# Editing a minibinder against a putative PIN-family toxin

The target is a putative toxin-antitoxin system toxin component of the PIN family, from Cyclobacteriaceae.

Target sequence: MKVILDTNILVSALISKGYPSIILERVIESENMEICLSNLVFEEYKAVLARPKFSRFPAFSENVTMVLHFLKNHALNFEPIEKVELLQDKSDNKFLELCLESKADYLITGNSQDFKFPSFRNTKILPPKEFVELILKSKY

Starting minibinder: MEEAELEELIEAIDELFPDDQLVFLVRVFGRKMRKSGSPSEYEEYREVLEEVLRQLRERRRREREERER

A model of the two together, with the target as the first chain:
């Protein structure tokens, strides 16, 4: 199973317990789930996670150290060739470009309404709660 | 890498940071390594845990010095 995480899902997983943190745990522990990255998405992760406003959350920098190490060494890396300009928020188009190149099964985002459709090509676009419910129902 | 060395690092981190929500990824990676770790994976995560432990010790030292000023 190939999964793409919106940047805010990754941030939310590191600042509090909830559906995003459950997803991150499953991705790390499961040999059947793989995170897809592009250079643009990974650079956005690093830039956002480095913002000073997150330093007030306990252990944030330590959890960032661990997750960036994991992504660098264990994520599937892609170089999207086809440009996508479907969304007015251009930062979100890089996630659709990654969907196209990776053929990811899921894109997980708290802003599913910004995408305005339940799927893009091979990729289903879900909020974190719905994805957790899906993987718990599968249990396998 | 020795499984005992990994457990010592996890224990040291837990002593400095007892709240589970604060460094939950330490526990997640620990579970992964106990289930399926290879020697190269143990070494990889040992290096990451040592870096995390160093960060925690430095933060605790700064906090104690600030409180004692």
């Amino acid at each position: 199973m190939k999964v793409i995480l919106d940047t805010n899902i990754l941030v939310s997983a590191l600042i509090s317990k909830g559906y995003p943190s459950i997803i991150l745990e499953r991705v790390i522990e499961s040999e059947n789930m793989e995170i897809c990255l592009s250079n643009l998405v990974f650079e956005e992760y690093k830039a956002v996670l480095a913002r000073p406003k997150f330093s007030r959350f306990p252990a944030f920098s330590e959890n960032v150290t661990m997750v960036l190490h994991f992504l660098k060494n264990h994520a599937l890396n892609f170089e999207p060739i086809e440009k996508v300009e479907l969304l007015q928020d251009k930062s979100d188009n890089k996630f659709l470009e990654l969907c196209l190149e990776s053929k990811a099964d899921y894109l997980i985002t708290g802003n599913s309404q910004d995408f305005k459709f339940p799927s893009f090509r091979n990729t289903k676009i879900l909020p974190p709660k719905e994805f957790v419910e899906l993987i718990l129902k599968s249990k396998y | 890498m020795e499984e005992a060395e990994l457990e010592e690092l996890i224990e040291a981190i837990d002593e400095l940071f007892p709240d589970d929500q604060l460094v939950f990824l330490v526990r997640v990676f620990g579970r992964k390594m106990r289930k399926s770790g290879s020697p190269s994976e143990y070494e990889e995560y040992r290096e990451v845990l040592e870096e995390v432990l160093r960060q925690l010790r430095e933060r605790r030292r700064r906090e104690r010095e600030e409180r004692e000023r």

All structures and changes in binding described here are computer predictions, not laboratory measurements.

## Trial 1

F24P, V48M and Q55R alter the binder's second and third helices. Phe24 rests against the target's Ser21 and Glu25, Val48 against its Met66 and His69, and Gln55 touches its Glu62 and hydrogen-bonds to Thr65. The variant is expected to be a weaker binder than the starting design. Its placement is too uncertain to assign contacts, so no edit can be singled out.

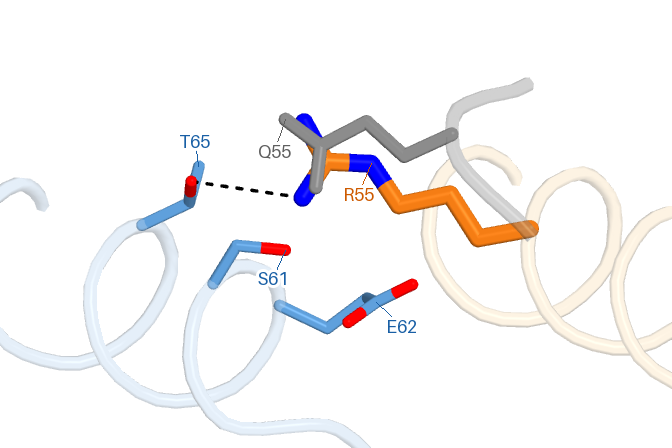
Q55R near Ser61, Glu62 and Thr65, with the old side chain gray, the new one orange and target residues blue. These views use one predicted model apiece and draw its polar contacts as dashes; the text follows the consensus of the predictions, so the two can differ.

## Trial 2

L22Y and V23I change a binder loop, and L56Y the third helix. Leu22 touches the target's Pro58 and makes a backbone hydrogen bond with its Asn63, Val23 has no lasting partner, and Leu56 meets target Glu62. Expected binding is about the same. Tyr22 adds target Ile15 and Ser16, and Ile23 reaches Glu62, but Tyr56 only grazes that glutamate and binder Gln55 leaves it. Gains and losses may cancel.

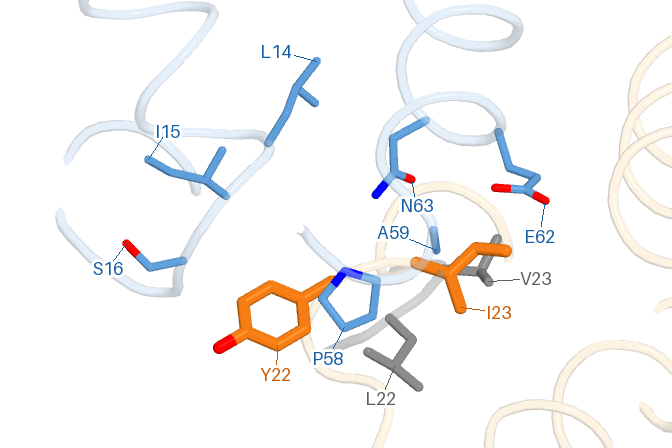
L22Y and V23I near target Ile15, Ser16, Pro58, Glu62 and Asn63.

## Trial 3

D20V replaces a loop aspartate without steady contacts, while L25I alters a second-helix leucine nestled against the target's Leu24, Asn63 and Met66. A weaker binder is expected, and no reliable arrangement emerges. Isoleucine branches closer to the backbone than leucine, which may suit this hydrophobic patch less well, although D20V could also contribute.

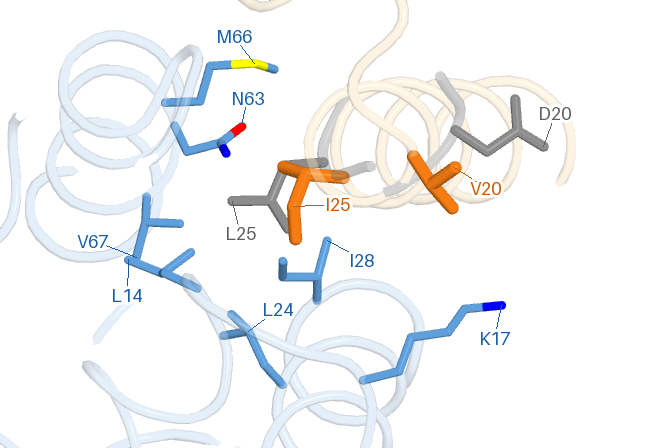
L25I and D20V near target Lys17, Leu24, Asn63 and Met66.

## Trial 4

V23N makes a noncontacting loop residue polar, and F24L removes the ring lying against the target's Ser21 and Glu25. The design is expected to bind about as well as the running best. Asn23 finds no regular partner and the new leucine merely brushes target Glu25, suggesting that the ring contributes little in this arrangement.

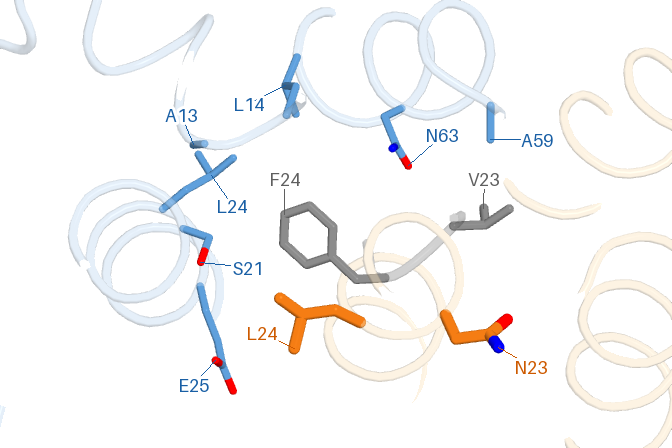
F24L and V23N near target Ser21, Glu25 and Asn63.

## Trial 5

E44K reverses the charge of a third-helix residue that hydrogen-bonds to the target's His69 and His74. L56F enlarges the leucine beside target Glu62. Predicted binding hardly moves. Lys44 skims target His69 and Asn73, and Phe56 skims Glu62, which binder Gln55 no longer touches. A new hydrogen bond from binder Lys32 to the backbone of target Ile28 may compensate.

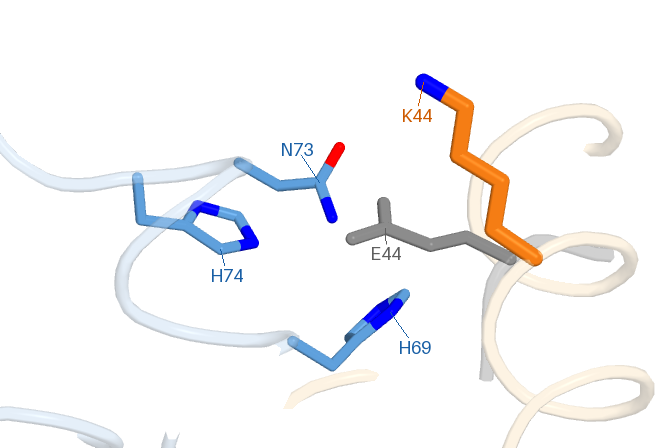
E44K near target His69, Asn73 and His74.

## Trial 6

F24V, L25I and L49E come together. Phe24 contacts the target's Ser21 and Glu25, Leu25 its Leu24, Asn63 and Met66, and Leu49, on the third helix, also meets Met66. This combination is expected to be a much weaker binder, with no dependable placement. Adjacent β-branched residues may strain the helix, and burying a charge beside methionine could be costly.

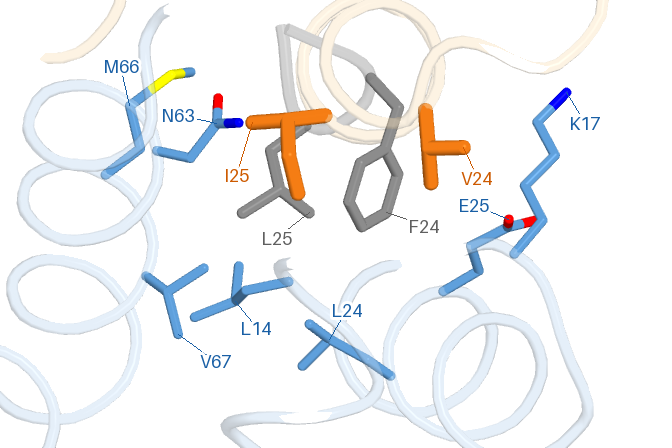
L25I and F24V near target Leu24, Glu25, Asn63 and Met66.

## Trial 7

M1S changes the noncontacting N-terminus. L22Q replaces the loop leucine beside the target's Pro58 and Asn63, and K32R a second-helix lysine that grazes target Ile28. The result is expected to be a stronger binder and becomes the running best, carrying all three edits forward.

Ser1 stays clear of the target and Gln22 keeps the leucine's contacts. Arg32 lies against target Ile28 and hydrogen-bonds to its backbone and to target His74. Binder Ser36 gains a hydrogen bond to target Glu31, while binder Gln55 leaves Glu62. Arginine's broad, hydrogen-donating tip is a plausible source of the gain, though it is not tested alone.

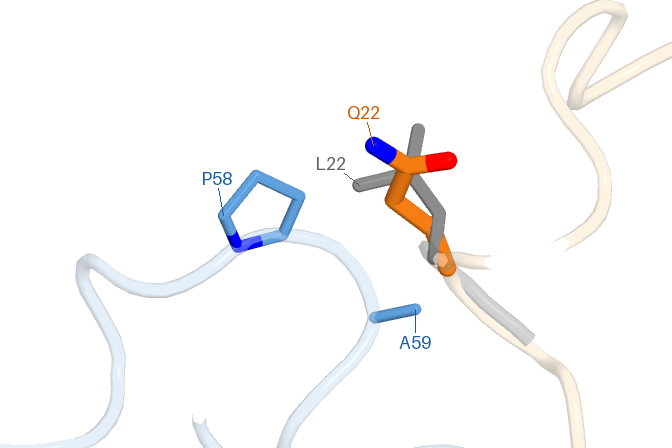
L22Q near target Pro58 and Ala59.

## Trial 8

R31Y replaces a second-helix arginine that forms salt bridges with the target's Glu25 and Glu29. Y45H changes a third-helix tyrosine now only just reaching target Met66. The expectation is a far weaker binder, and the complex cannot be modelled reliably. Neutral tyrosine cannot balance the glutamates' charge, a likely cost, though Y45H may add to it.

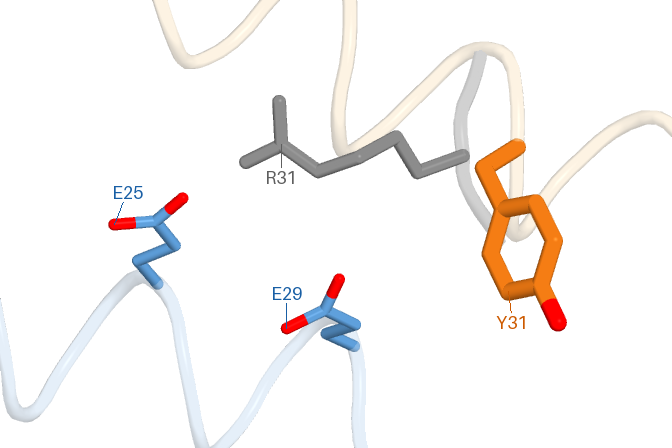
R31Y near target Glu25 and Glu29.

## Trial 9

F17M alters a loop residue touching the target's Ala59. F29Y adds a hydroxyl to the second-helix ring set against the target's Ile28, Met66 and Phe70. The pair is expected to make a much stronger binder, and both edits enter the running best.

Met17 keeps its predecessor's contact, while Tyr29 retains Met66 and Phe70 and exchanges Ile28 for target His69. Nearby, binder Gln21 takes over target Pro58 from Gln22, and binder Val23 meets target Asn63. Binder Phe24 leaves target Glu25 and makes a backbone hydrogen bond with Asn63; the Ser36 bond disappears. Better seating of this whole stretch may explain the gain, which cannot be assigned to either edit.

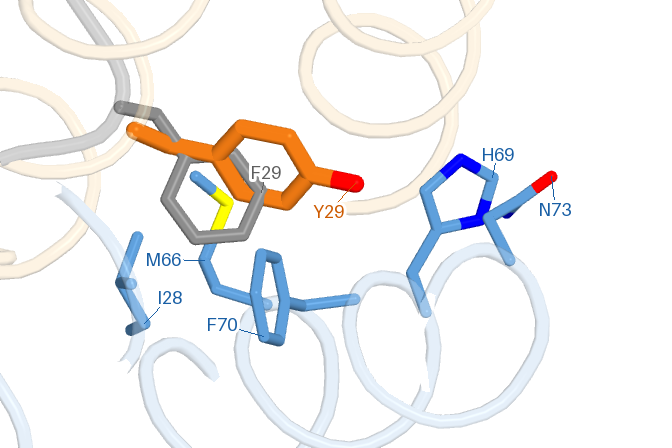
F29Y near target Ile28, Met66, His69 and Phe70.

## Trial 10

The edits are F24W, Y29I and E41Q. Phe24 now sits against the target's Leu14 and Asn63, Tyr29 against its Met66, His69 and Phe70, and third-helix Glu41 near the like charge of target Glu31. A much weaker binder is predicted. Trp24 turns toward the target's Ser21, Leu24 and Glu25, Ile29 loses His69, and Gln41 displaces binder Arg32 from target His74. These changes probably outweigh any relief of charge repulsion.

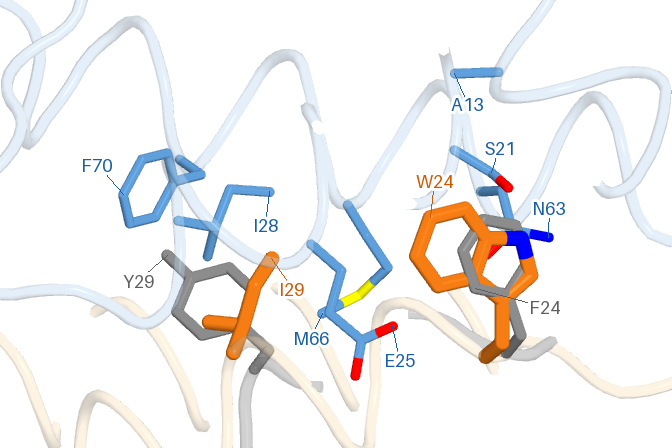
F24W and Y29I near target Ser21, Glu25, Asn63, Met66 and Phe70.

## Trial 11

Y29I removes the ring spanning the target's Met66, His69 and Phe70, and Q55M replaces the glutamine hydrogen-bonded to target Thr65. Relative to the running best, this is expected to be a far weaker binder. Ile29 keeps only Met66. Met55 touches the target's Ser61, Glu62 and Thr65 without that bond, and binder Gln21 and Val23 lose contacts. Isoleucine may be too short to replace the ring, though both edits could matter.

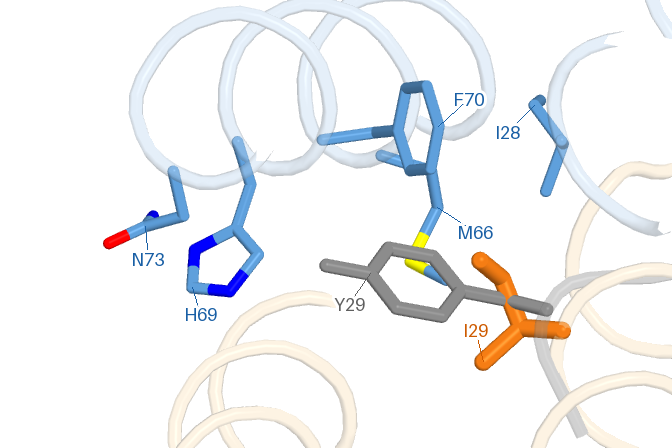
Y29I near target Met66, His69 and Phe70.

## Trial 12

V28K, R32Q and L56K redistribute positive charge. Second-helix Val28 fits against the target's Glu25, Ile28 and Glu29, Arg32 engages its Ile28, Phe70 and His74, and Leu56 meets its Glu62. The variant is expected to bind much more weakly, and its position is unresolved. Despite the nearby glutamates, lysine may fit poorly in valine's place, and glutamine lacks arginine's reach.

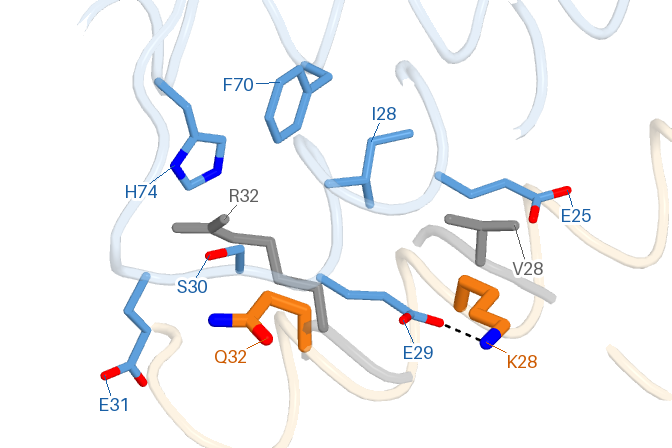
R32Q and V28K near target Glu25, Ile28, Glu29, Phe70 and His74.

## Trial 13

F24W enlarges the ring beside the target's Leu14 and Asn63, while G37S changes a noncontacting glycine in the loop between the second and third helices. Together they are expected to give a weaker binder. Ser37 makes no steady contact, and Trp24 abandons both partners for target Ser21 and Glu25. The indole may be too bulky, although losing glycine's flexibility could also matter.

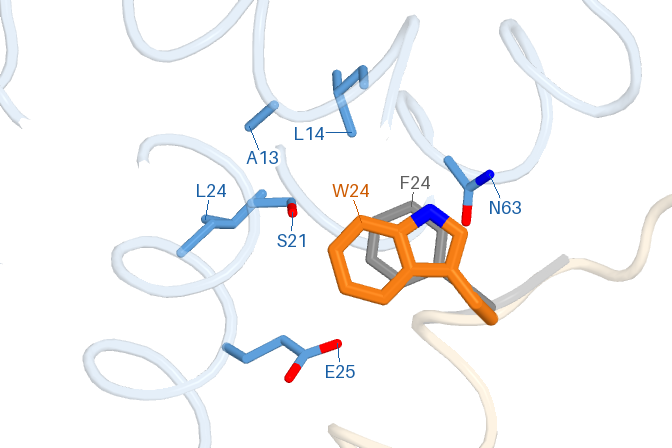
F24W near target Leu14, Ser21, Glu25 and Asn63.

## Trial 14

F24N, E44T and L56R affect separate patches. Phe24 meets the target's Leu14 and Asn63, Glu44 touches its Asn73 and hydrogen-bonds with His69 and His74, and Leu56 lies against its Glu62. The prediction is a much weaker binder. Arg56 gains a salt bridge with Glu62, but Asn24 scarcely reaches Asn63 and Thr44 touches His69 and Asn73 without hydrogen bonding. Since E44K was tolerated earlier, the lost hydrophobic contact at position 24 is a plausible cause.

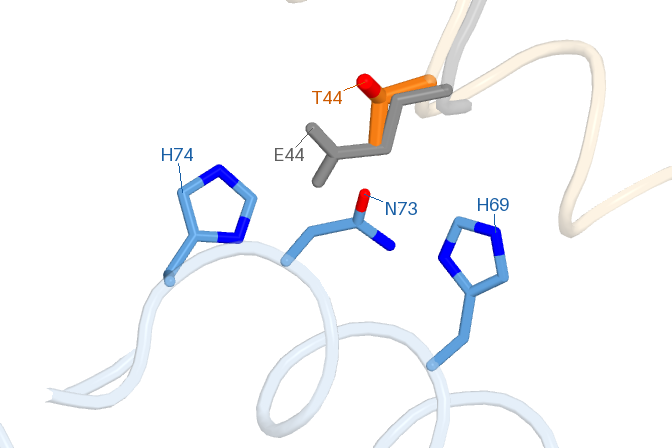
E44T near target His69, Asn73 and His74.

## Trial 15

L25V shortens the leucine seated among the target's Leu24, Asn63, Met66 and Val67. Q55R lengthens the residue bonded to target Thr65. This design is expected to be a far weaker binder. Val25 loses Leu24 and a backbone hydrogen bond with Asn63, while Arg55 keeps the Thr65 bond but fits less closely. Binder Tyr29 gains contacts as Arg32 and Glu44 lose some. As with isoleucine, early branching at position 25 may fill the patch poorly.

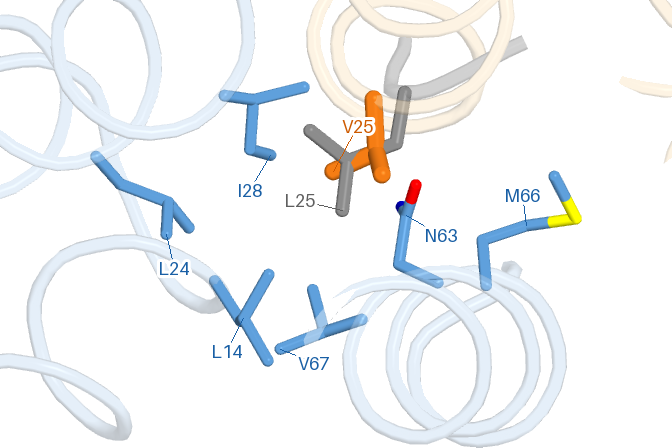
L25V near target Leu24, Asn63, Met66 and Val67.

## Trial 16

Y45F removes the hydroxyl from a ring at the fringe of target Met66, and Q55M removes the amide bonded to target Thr65. A much weaker binder is expected. Phe45 settles against Met66, but Met55 leaves Thr65 for target Ser61 and Glu62, and the loop around binder Val23 rearranges. Both Q55M variants lose the Thr65 bond, which may matter, though neither isolates it.

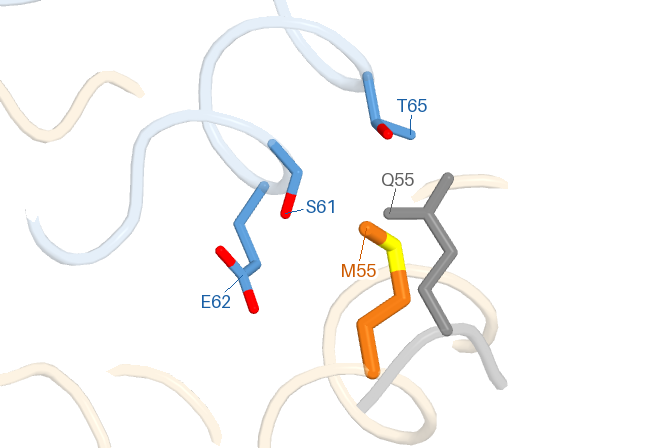
Q55M near target Ser61, Glu62 and Thr65.

## Trial 17

L25R and Y29M replace the leucine by the target's Leu24, Asn63, Met66 and Val67 and the tyrosine by its Met66, His69 and Phe70. E47K reverses a third-helix charge lightly touching target His69. The variant is expected to be a far weaker binder and has no trustworthy placement. Burying arginine in a hydrophobic patch while removing the neighboring ring is a likely reason.

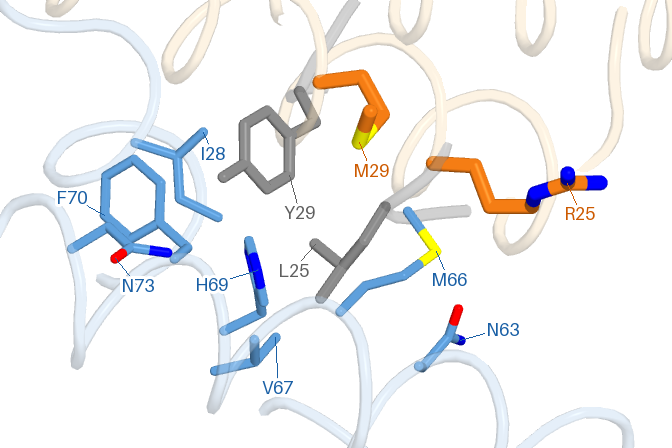
L25R and Y29M near target Asn63, Met66, Val67, His69 and Phe70.

## The best design and what the target favors

The design from trial 9 is best overall, carrying M1S, F17M, L22Q, F29Y and K32R. Its interface is confidently modelled, and it is expected to be a much stronger binder than the start.

Final sequence: SEEAELEELIEAIDELMPDDQQVFLVRVYGRRMRKSGSPSEYEEYREVLEEVLRQLRERRRREREERER

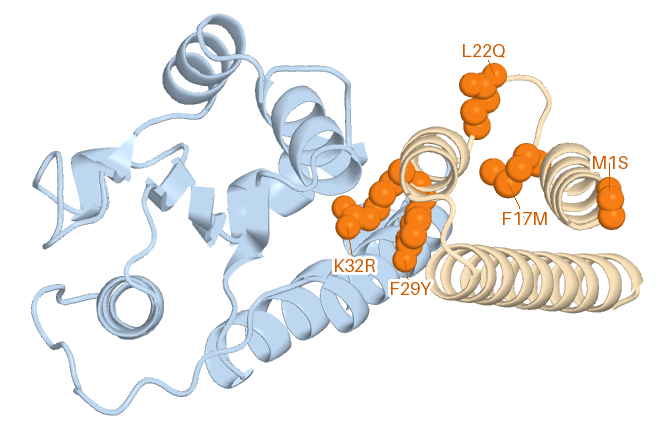
The final complex, with the target pale blue, the binder pale orange and side chains that differ from the start as orange spheres.

The predictions favor a hydrophobic center around the target's Met66, covered by binder Leu25, Val26, Tyr29, Val48 and Val52. Position 25 does best with leucine, and position 29 with an aromatic ring that reaches target His69 and Phe70. In the improved arrangement, phenylalanine suits position 24, beside target Leu14 and Asn63, while compact Val28 fits against target Ile28.

Around this center, the predictions favor polar partners: binder Arg31 for target Glu25 and Glu29, Arg32 for the target's Ile28 backbone and His74, Gln55 for target Thr65, and Arg59 for target Glu62. Binder positions 22, 23, 44 and 56 tolerate some substitutions, at least in the starting design.

Because edits always come in groups, the cautions are inferences. The predictions argue against β-branched or charged residues at 25, tryptophan or small residues at 24, and a charge at 49 beside target Met66. They also disfavor removing the ring at 29, the arginines at 31 and 32, or the glutamine at 55.